# Antibody substitutions at the interface with a redox disulfide domain protein

The target is the hybrid cluster protein-associated redox disulfide domain protein from Bacillota, possibly a single domain of it.

Target sequence: MYRKKNTNTLQRCLEEEIIMLKSILKKFEDMNDTVTQDMLVGDIVRLHPEVVDTLLAQGMHCLGCPSSQKESLANACMVHGLDPEKITTAVNVAIQANKQ

Starting antibody Fv, numbered sequentially along each chain: VH: EVKLHQSGAELVNPGASVKISCKAPGYTFIYSWIEWVKQRPGHGLEWIGEIYPLGGVTNYNEKFKDKATFTADTSSNTAYMQLSSLTSDDSAVYYCAKGPFDYWGQGTTVTVSS VL: DIELTQSPSSMYASLGERVTITCKASQDIKNFVNWFQQKPGKSPKTLIYHASKLADGVPSRFSGSGSGQDYSLIISSLEFEDMGIYYCLQNFSKPLTFGGGTKLELK

The two are predicted to dock like this:
Amino acid sequence: MYRKKNTNTLQRCLEEEIIMLKSILKKFEDMNDTVTQDMLVGDIVRLHPEVVDTLLAQGMHCLGCPSSQKESLANACMVHGLDPEKITTAVNVAIQANKQ
Amino acid sequence: EVKLHQSGAELVNPGASVKISCKAPGYTFIYSWIEWVKQRPGHGLEWIGEIYPLGGVTNYNEKFKDKATFTADTSSNTAYMQLSSLTSDDSAVYYCAKGPFDYWGQGTTVTVSS
Amino acid sequence: DIELTQSPSSMYASLGERVTITCKASQDIKNFVNWFQQKPGKSPKTLIYHASKLADGVPSRFSGSGSGQDYSLIISSLEFEDMGIYYCLQNFSKPLTFGGGTKLELK
Repeated sequence: MYRKKNTNTLQRCLEEEIIMLKSILKKFEDMNDTVTQDMLVGDIVRLHPEVVDTLLAQGMHCLGCPSSQKESLANACMVHGLDPEKITTAVNVAIQANKQ
Repeated sequence: EVKLHQSGAELVNPGASVKISCKAPGYTFIYSWIEWVKQRPGHGLEWIGEIYPLGGVTNYNEKFKDKATFTADTSSNTAYMQLSSLTSDDSAVYYCAKGPFDYWGQGTTVTVSS
Repeated sequence: DIELTQSPSSMYASLGERVTITCKASQDIKNFVNWFQQKPGKSPKTLIYHASKLADGVPSRFSGSGSGQDYSLIISSLEFEDMGIYYCLQNFSKPLTFGGGTKLELK
């Protein structure tokens, strides 16, 4: 035997909790969608395959190489004479463009 | 040969503004940092700053932060630099360049009348 | 700001001669050096990037070397078309800065 009591008050509390949880989830999703230059190139490409064209256009042509995949984005940029901040910016712009 | 195409020469009055365009060919515009450079006789080459057109992200040389404003239009593959409050010190040739200076525009001469 | 000091400011050289132009940075710039050639009335043309890498379409008589604060552009055997002004640029730290230039003239 199941009874509903105080359904309007309970439903309002649940709606407020859902709104709060959606805000928290959005912040978590935004954190996951931001690449930092300390991340490994292999992890970046696996998490965000959409940035491959951006990286190739910057001059990073060996993205599939096992040794390249184990380098941080910063170290890979240094090897290619590329500014890590500019490449990270370009990658994050590409990630945001893909969400739309 | 890949070329960046800049707008034509400008003769302008002190205190006015000018807007210089830089049209990049095709597919690589949205993946390229566009650099802006000033050249005057006796002052060599000076970096003004850069823009990443896809996101509109800019980096300015602090020396030029109150002088130059960068914009871009990805639908026309064109970057712009606006120079404001012109003085005789702003008379120069201005270049745009793509990527880490792989390709340069032909230059735009700005002459500020006295 | 990182200063780049080019030497010499101008020079004369003969056809076939080996030419060396130097660029000294005020701090370590980690090989983030580009070299450009500019001919009268023309825009600059990139010769070397990342201190020693030859840009596409640039003759192999051009090379770059150096590390730390000291970098060089080398023309192994000067040709008539190599006359002009040469600039170094550092792209290690913002603001990007250019050397003062080296004018290379035929002797």

All structures and effects here come from comparing computed models of the complex, not from measurement.

## Contacts with the Gly81 loop and neighboring helices

The first mutant has aspartate in place of heavy-chain Tyr52, which packs against target Ala90 and Val93, and serine in place of light-chain Phe32, which covers target Met78, Gly81 and Leu82. It greatly underperforms the starting sequence in silico, and no reliable binding mode emerges. Both substitutions remove aromatic rings from nonpolar patches, but their effects cannot be separated.

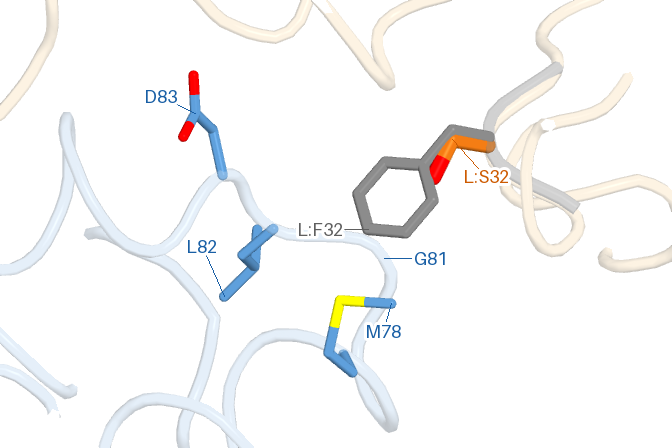
Serine in place of light-chain Phe32, overlaid on the parent's pose near target Met78, Gly81, Leu82 and Asp83, with the old side chain gray, the new one orange and target residues blue. In every panel, a dashed line is a polar contact in that particular model; a bond that most other predictions lack is treated as absent in the text.

Lysine in place of light-chain His50 changes a residue that rests on target Gly81. This mutant falls far behind in the prediction, with its placement uncertain. A compact ring probably suits the exposed backbone at glycine better than a flexible, charged chain does.

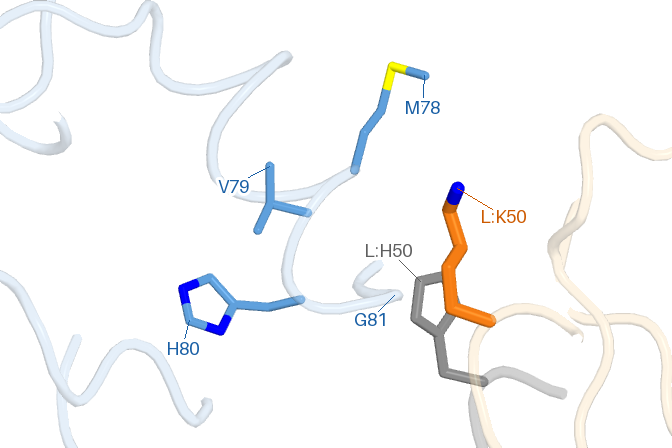
Lysine in place of light-chain His50, with target Met78, Val79, His80 and Gly81.

Another mutant combines glycine in place of heavy-chain Glu50, a salt-bridge partner of target Lys86, with tyrosine in place of light-chain Asn91, which grazes target Gly81. The pair is predicted to destabilize the complex severely and leaves no dependable geometry. Loss of the charge pair, crowding near Gly81 or both could be responsible.

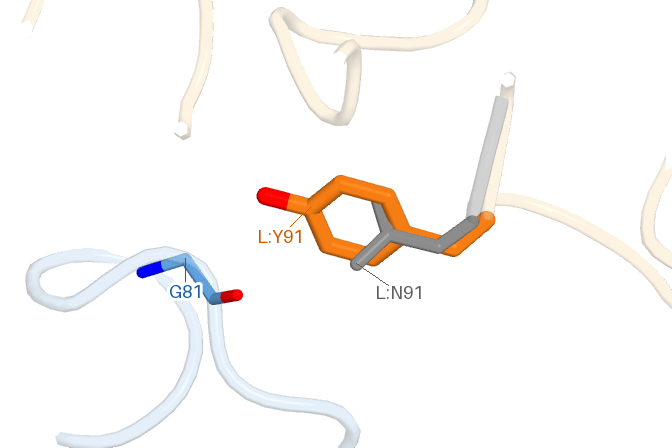
Tyrosine in place of light-chain Asn91, overlaid on the parent's pose near target Gly81.

Proline in place of heavy-chain Leu54, which packs against target Val93, comes with threonine in place of light-chain Ser52, which has no persistent target contact. The mutant outperforms the starting sequence in silico, and both substitutions enter the parent sequence. The proline only brushes Val93 and the threonine makes no lasting contact, so contacts do not explain the gain. Proline may stiffen its loop in a useful shape, although neither substitution can take sole credit.

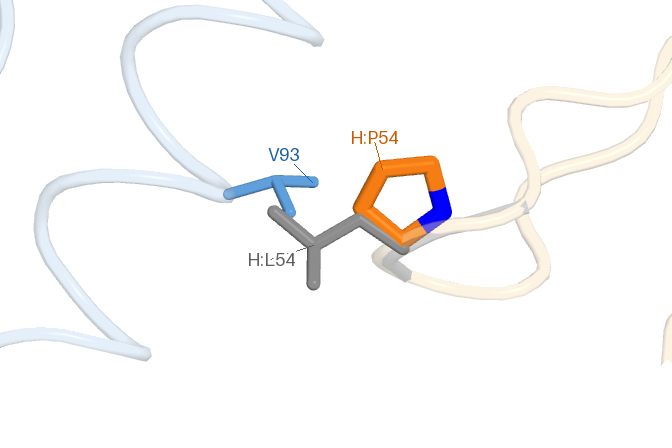
Proline in place of heavy-chain Leu54, with target Val93.

Valine in place of light-chain Phe32 alters only the residue covering target Met78, Gly81 and Leu82. It comes out behind the parent sequence in the prediction. Valine retains just a faint contact with Gly81, suggesting that a nonpolar side chain must also be large enough to span this patch.

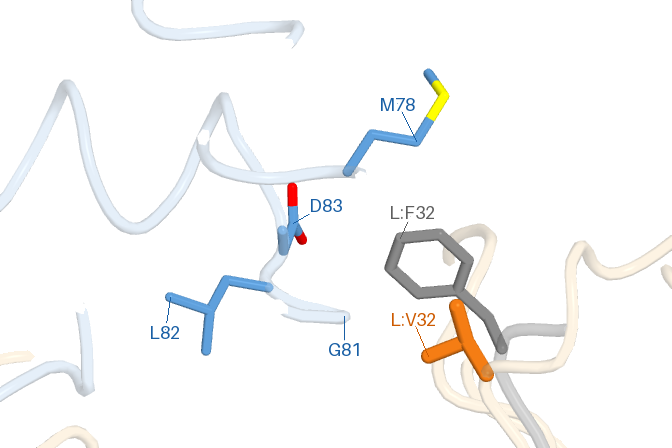
Valine in place of light-chain Phe32, with target Met78, Gly81, Leu82 and Asp83.

Tyrosine in place of light-chain Phe32, over the same patch, is paired with aspartate in place of light-chain Lys94, which forms salt bridges with target Asp83 and Glu85. Together they are predicted to destabilize the complex. The tyrosine keeps the packing and adds a hydrogen bond to the Leu82 backbone, while light-chain His50 and Lys53 gain contacts along target Met78 to His80. The aspartate pairs with target Lys86 but sits near the like charge of Asp83. Heavy-chain Glu35 loses its bridge to Lys86, and light-chain Lys30 leaves Met78. The charge reversal is a plausible cause, though it is not isolated.

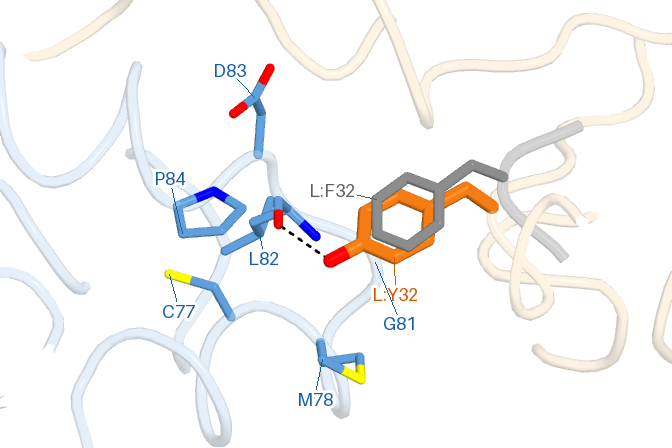
Tyrosine in place of light-chain Phe32, with target Cys77, Met78 and Gly81 through Pro84.

## Aromatic side chains across the helical face and loop

Heavy-chain Tyr31 lies against target Asp53, Thr54 and Ala57 and hydrogen-bonds through its backbone to target Gln58, while heavy-chain Glu35 pairs with target Lys86. With proline in place of Tyr31 and valine in place of Glu35, the mutant ranks far behind the parent sequence in the prediction. Its position on the target is unresolved. It gives up both a broad ring and a complementary charge, and either loss may matter.

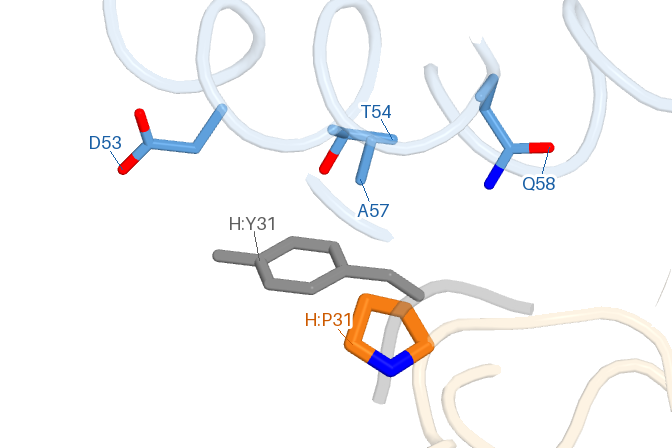
Proline in place of heavy-chain Tyr31, overlaid on the parent's pose near target Asp53, Thr54, Ala57 and Gln58.

Serine in place of heavy-chain Tyr31 and asparagine in place of heavy-chain Tyr52 change the residues lying on the target's Ala57 and Ala90 helices, respectively. A large destabilization is predicted, without a credible docked arrangement. Small polar side chains presumably cannot cover these surfaces as the rings do.

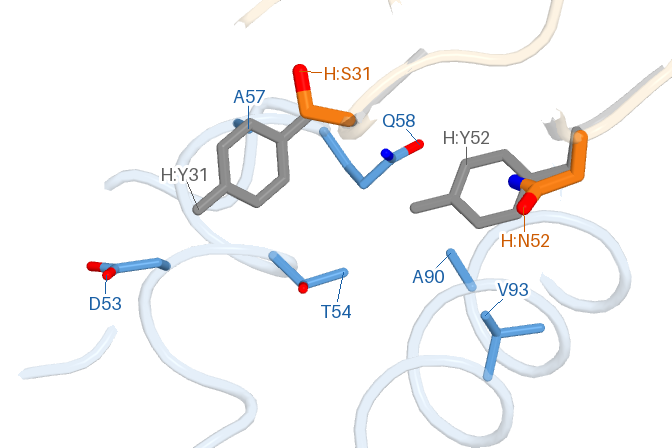
Serine in place of heavy-chain Tyr31 and asparagine in place of heavy-chain Tyr52, overlaid on the parent's pose near target Asp53, Thr54, Ala57, Gln58, Ala90 and Val93.

Threonine in place of light-chain Phe32 again changes the cover over target Met78, Gly81 and Leu82. In silico, it underperforms the parent sequence. Like the similarly shaped valine, it only skims Gly81, which points to lost reach more than to polarity.

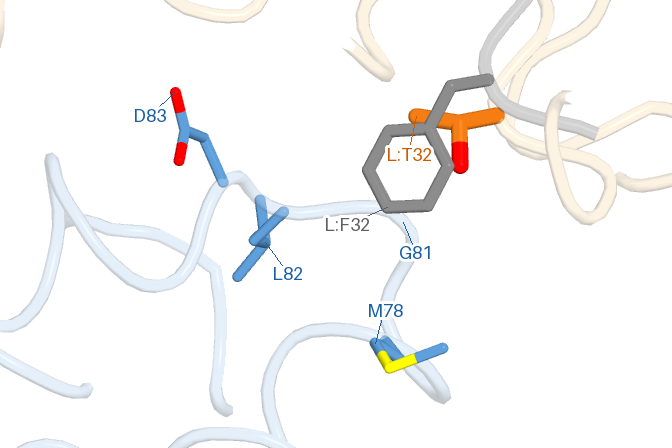
Threonine in place of light-chain Phe32, with target Met78, Gly81, Leu82 and Asp83.

Heavy-chain Trp33 packs against target Lys86 and Thr89 and hydrogen-bonds to the Lys86 backbone. Tyrosine in place of Trp33 comes out behind in the prediction. It keeps the Lys86 interactions but trades Thr89 for target Gln58. Elsewhere, heavy-chain Tyr27 and Lys98 reach target Ala57 and light-chain His50 bonds to the target Met78 backbone, while light-chain Lys94 loses its bridge to target Glu85. The larger indole may seat the antibody better along the Lys86 helix.

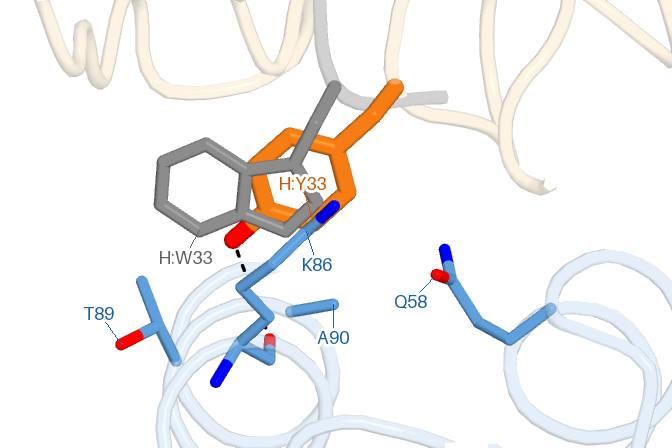
Tyrosine in place of heavy-chain Trp33, with target Gln58, Lys86, Thr89 and Ala90.

Serine in place of heavy-chain Tyr52 changes only the residue on target Ala90 and Val93. The mutant underperforms by a wide margin in silico and has no well-defined orientation. Serine keeps a hydroxyl but lacks the ring, so aromatic packing is the likely requirement.

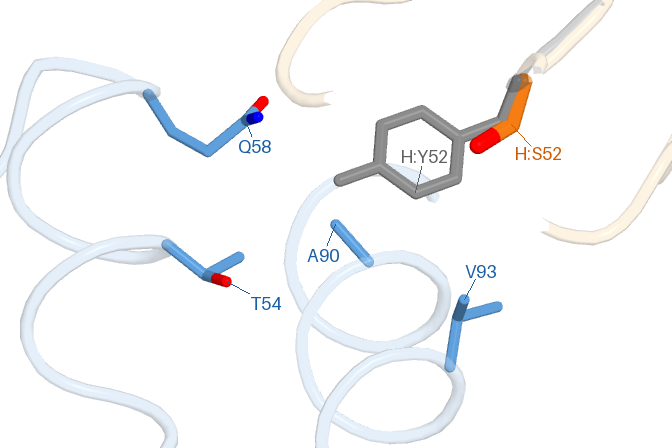
Serine in place of heavy-chain Tyr52, overlaid on the parent's pose near target Thr54, Gln58, Ala90 and Val93.

Isoleucine in place of heavy-chain Tyr52, on that same patch, accompanies tyrosine in place of light-chain Lys94, the partner of target Asp83 and Glu85. The prediction puts this mutant far behind the parent sequence and cannot place it reliably. Isoleucine may be a poor stand-in for a flat ring, but the missing positive charge could also account for the result.

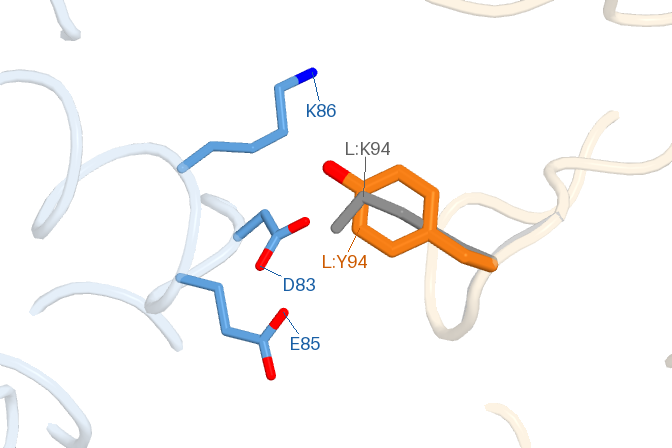
Tyrosine in place of light-chain Lys94, overlaid on the parent's pose near target Asp83, Glu85 and Lys86.

## Antibody loops around the Lys86–Val93 helix

Valine in place of heavy-chain Pro54 changes a residue in marginal contact with target Val93. The substitution is predicted to destabilize the complex, even though valine packs against Val93 as the original leucine did. This supports the inference that loop shape matters more here than direct contact.

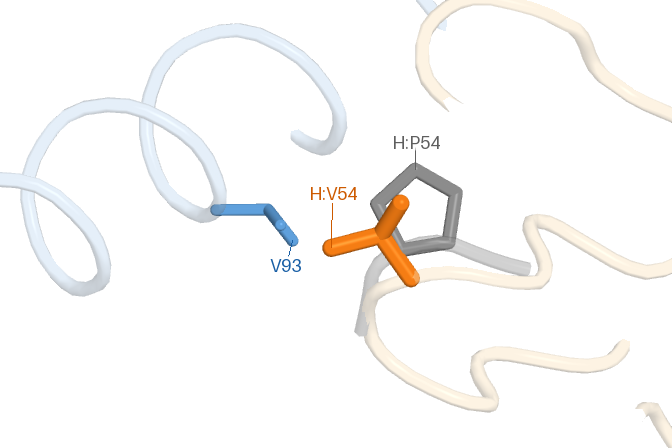
Valine in place of heavy-chain Pro54, with target Val93.

Aspartate in place of heavy-chain Gly55, which grazes target Val93, is combined with proline in place of light-chain Phe32, the cover for target Met78, Gly81 and Leu82. This mutant heavily underperforms in silico, and its binding mode is uncertain. Aspartate could strain a turn that needs glycine, while proline removes the aromatic surface and constrains the backbone.

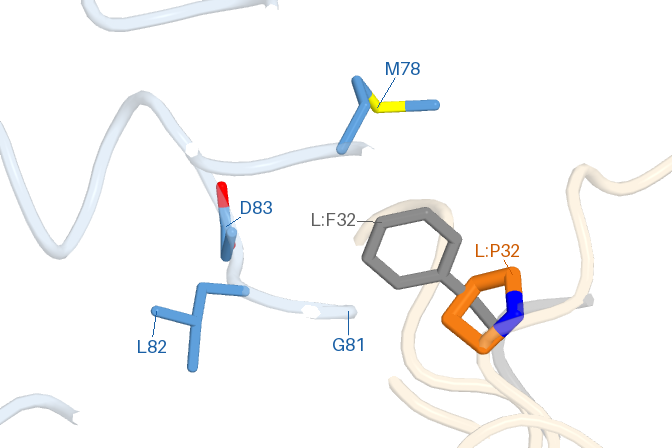
Proline in place of light-chain Phe32, overlaid on the parent's pose near target Met78, Gly81, Leu82 and Asp83.

Leucine in place of heavy-chain Tyr31 and arginine in place of heavy-chain Tyr52 exchange the rings beside target Ala57 and Ala90 for other sizeable side chains. The result lies far behind the parent sequence in the prediction, with no trustworthy placement. Bulk alone seems insufficient at one or both sites, and arginine brings a charge to a nonpolar patch.

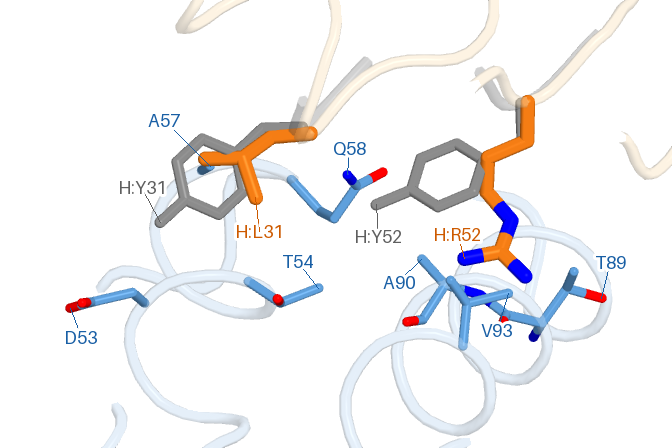
Leucine in place of heavy-chain Tyr31 and arginine in place of heavy-chain Tyr52, overlaid on the parent's pose near target Asp53, Thr54, Ala57, Gln58, Thr89, Ala90 and Val93.

Tyrosine in place of light-chain Leu96 changes a residue with no consistent target contact. It is predicted to stabilize the complex and is carried forward. The tyrosine hydrogen-bonds to target Asp83 and Lys86. Light-chain His50 also gains packing against target His80, as does light-chain Lys94 against Lys86, while heavy-chain Trp33 loses its hydrogen bond to the Lys86 backbone. The longer, hydroxyl-tipped side chain probably helps by reaching polar groups that leucine cannot engage.

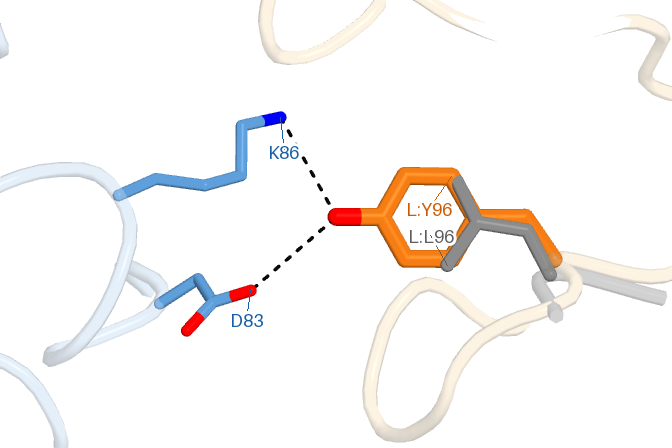
Tyrosine in place of light-chain Leu96, with target Asp83 and Lys86.

## The interface as a whole

The best design carries proline in place of heavy-chain Leu54, threonine in place of light-chain Ser52 and tyrosine in place of light-chain Leu96. It far outperforms the starting sequence in silico, although its interface is predicted with only moderate confidence.

Its sequence is: VH: EVKLHQSGAELVNPGASVKISCKAPGYTFIYSWIEWVKQRPGHGLEWIGEIYPPGGVTNYNEKFKDKATFTADTSSNTAYMQLSSLTSDDSAVYYCAKGPFDYWGQGTTVTVSS VL: DIELTQSPSSMYASLGERVTITCKASQDIKNFVNWFQQKPGKSPKTLIYHATKLADGVPSRFSGSGSGQDYSLIISSLEFEDMGIYYCLQNFSKPYTFGGGTKLELK

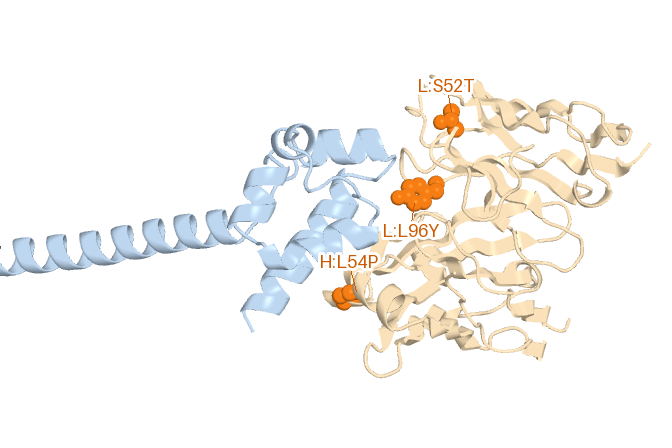
The whole final complex, with the target pale blue, the antibody pale orange and side chains that differ from the start as orange spheres.

The predictions favor aromatic cover on the target's helices and loop: heavy-chain Tyr52 on Ala90 and Val93, heavy-chain Trp33 on Lys86 and Thr89, light-chain Phe32 on Met78, Gly81 and Leu82, and light-chain His50 on His80 and Gly81. Heavy-chain Tyr31, near target Ala57, appears to belong with them, though it is never changed alone.

Around target Asp83, Glu85 and Lys86, the models favor hydrogen bonds from light-chain Tyr96. They also favor keeping the acidic heavy-chain Glu35 and Glu50 and the basic light-chain Lys94, although that evidence comes from paired substitutions. At heavy-chain position 54, proline is preferred despite its minimal contact. The changes to avoid, on these predictions, are shrinking the aromatic side chains, putting lysine in place of light-chain His50, and removing or reversing the complementary charges.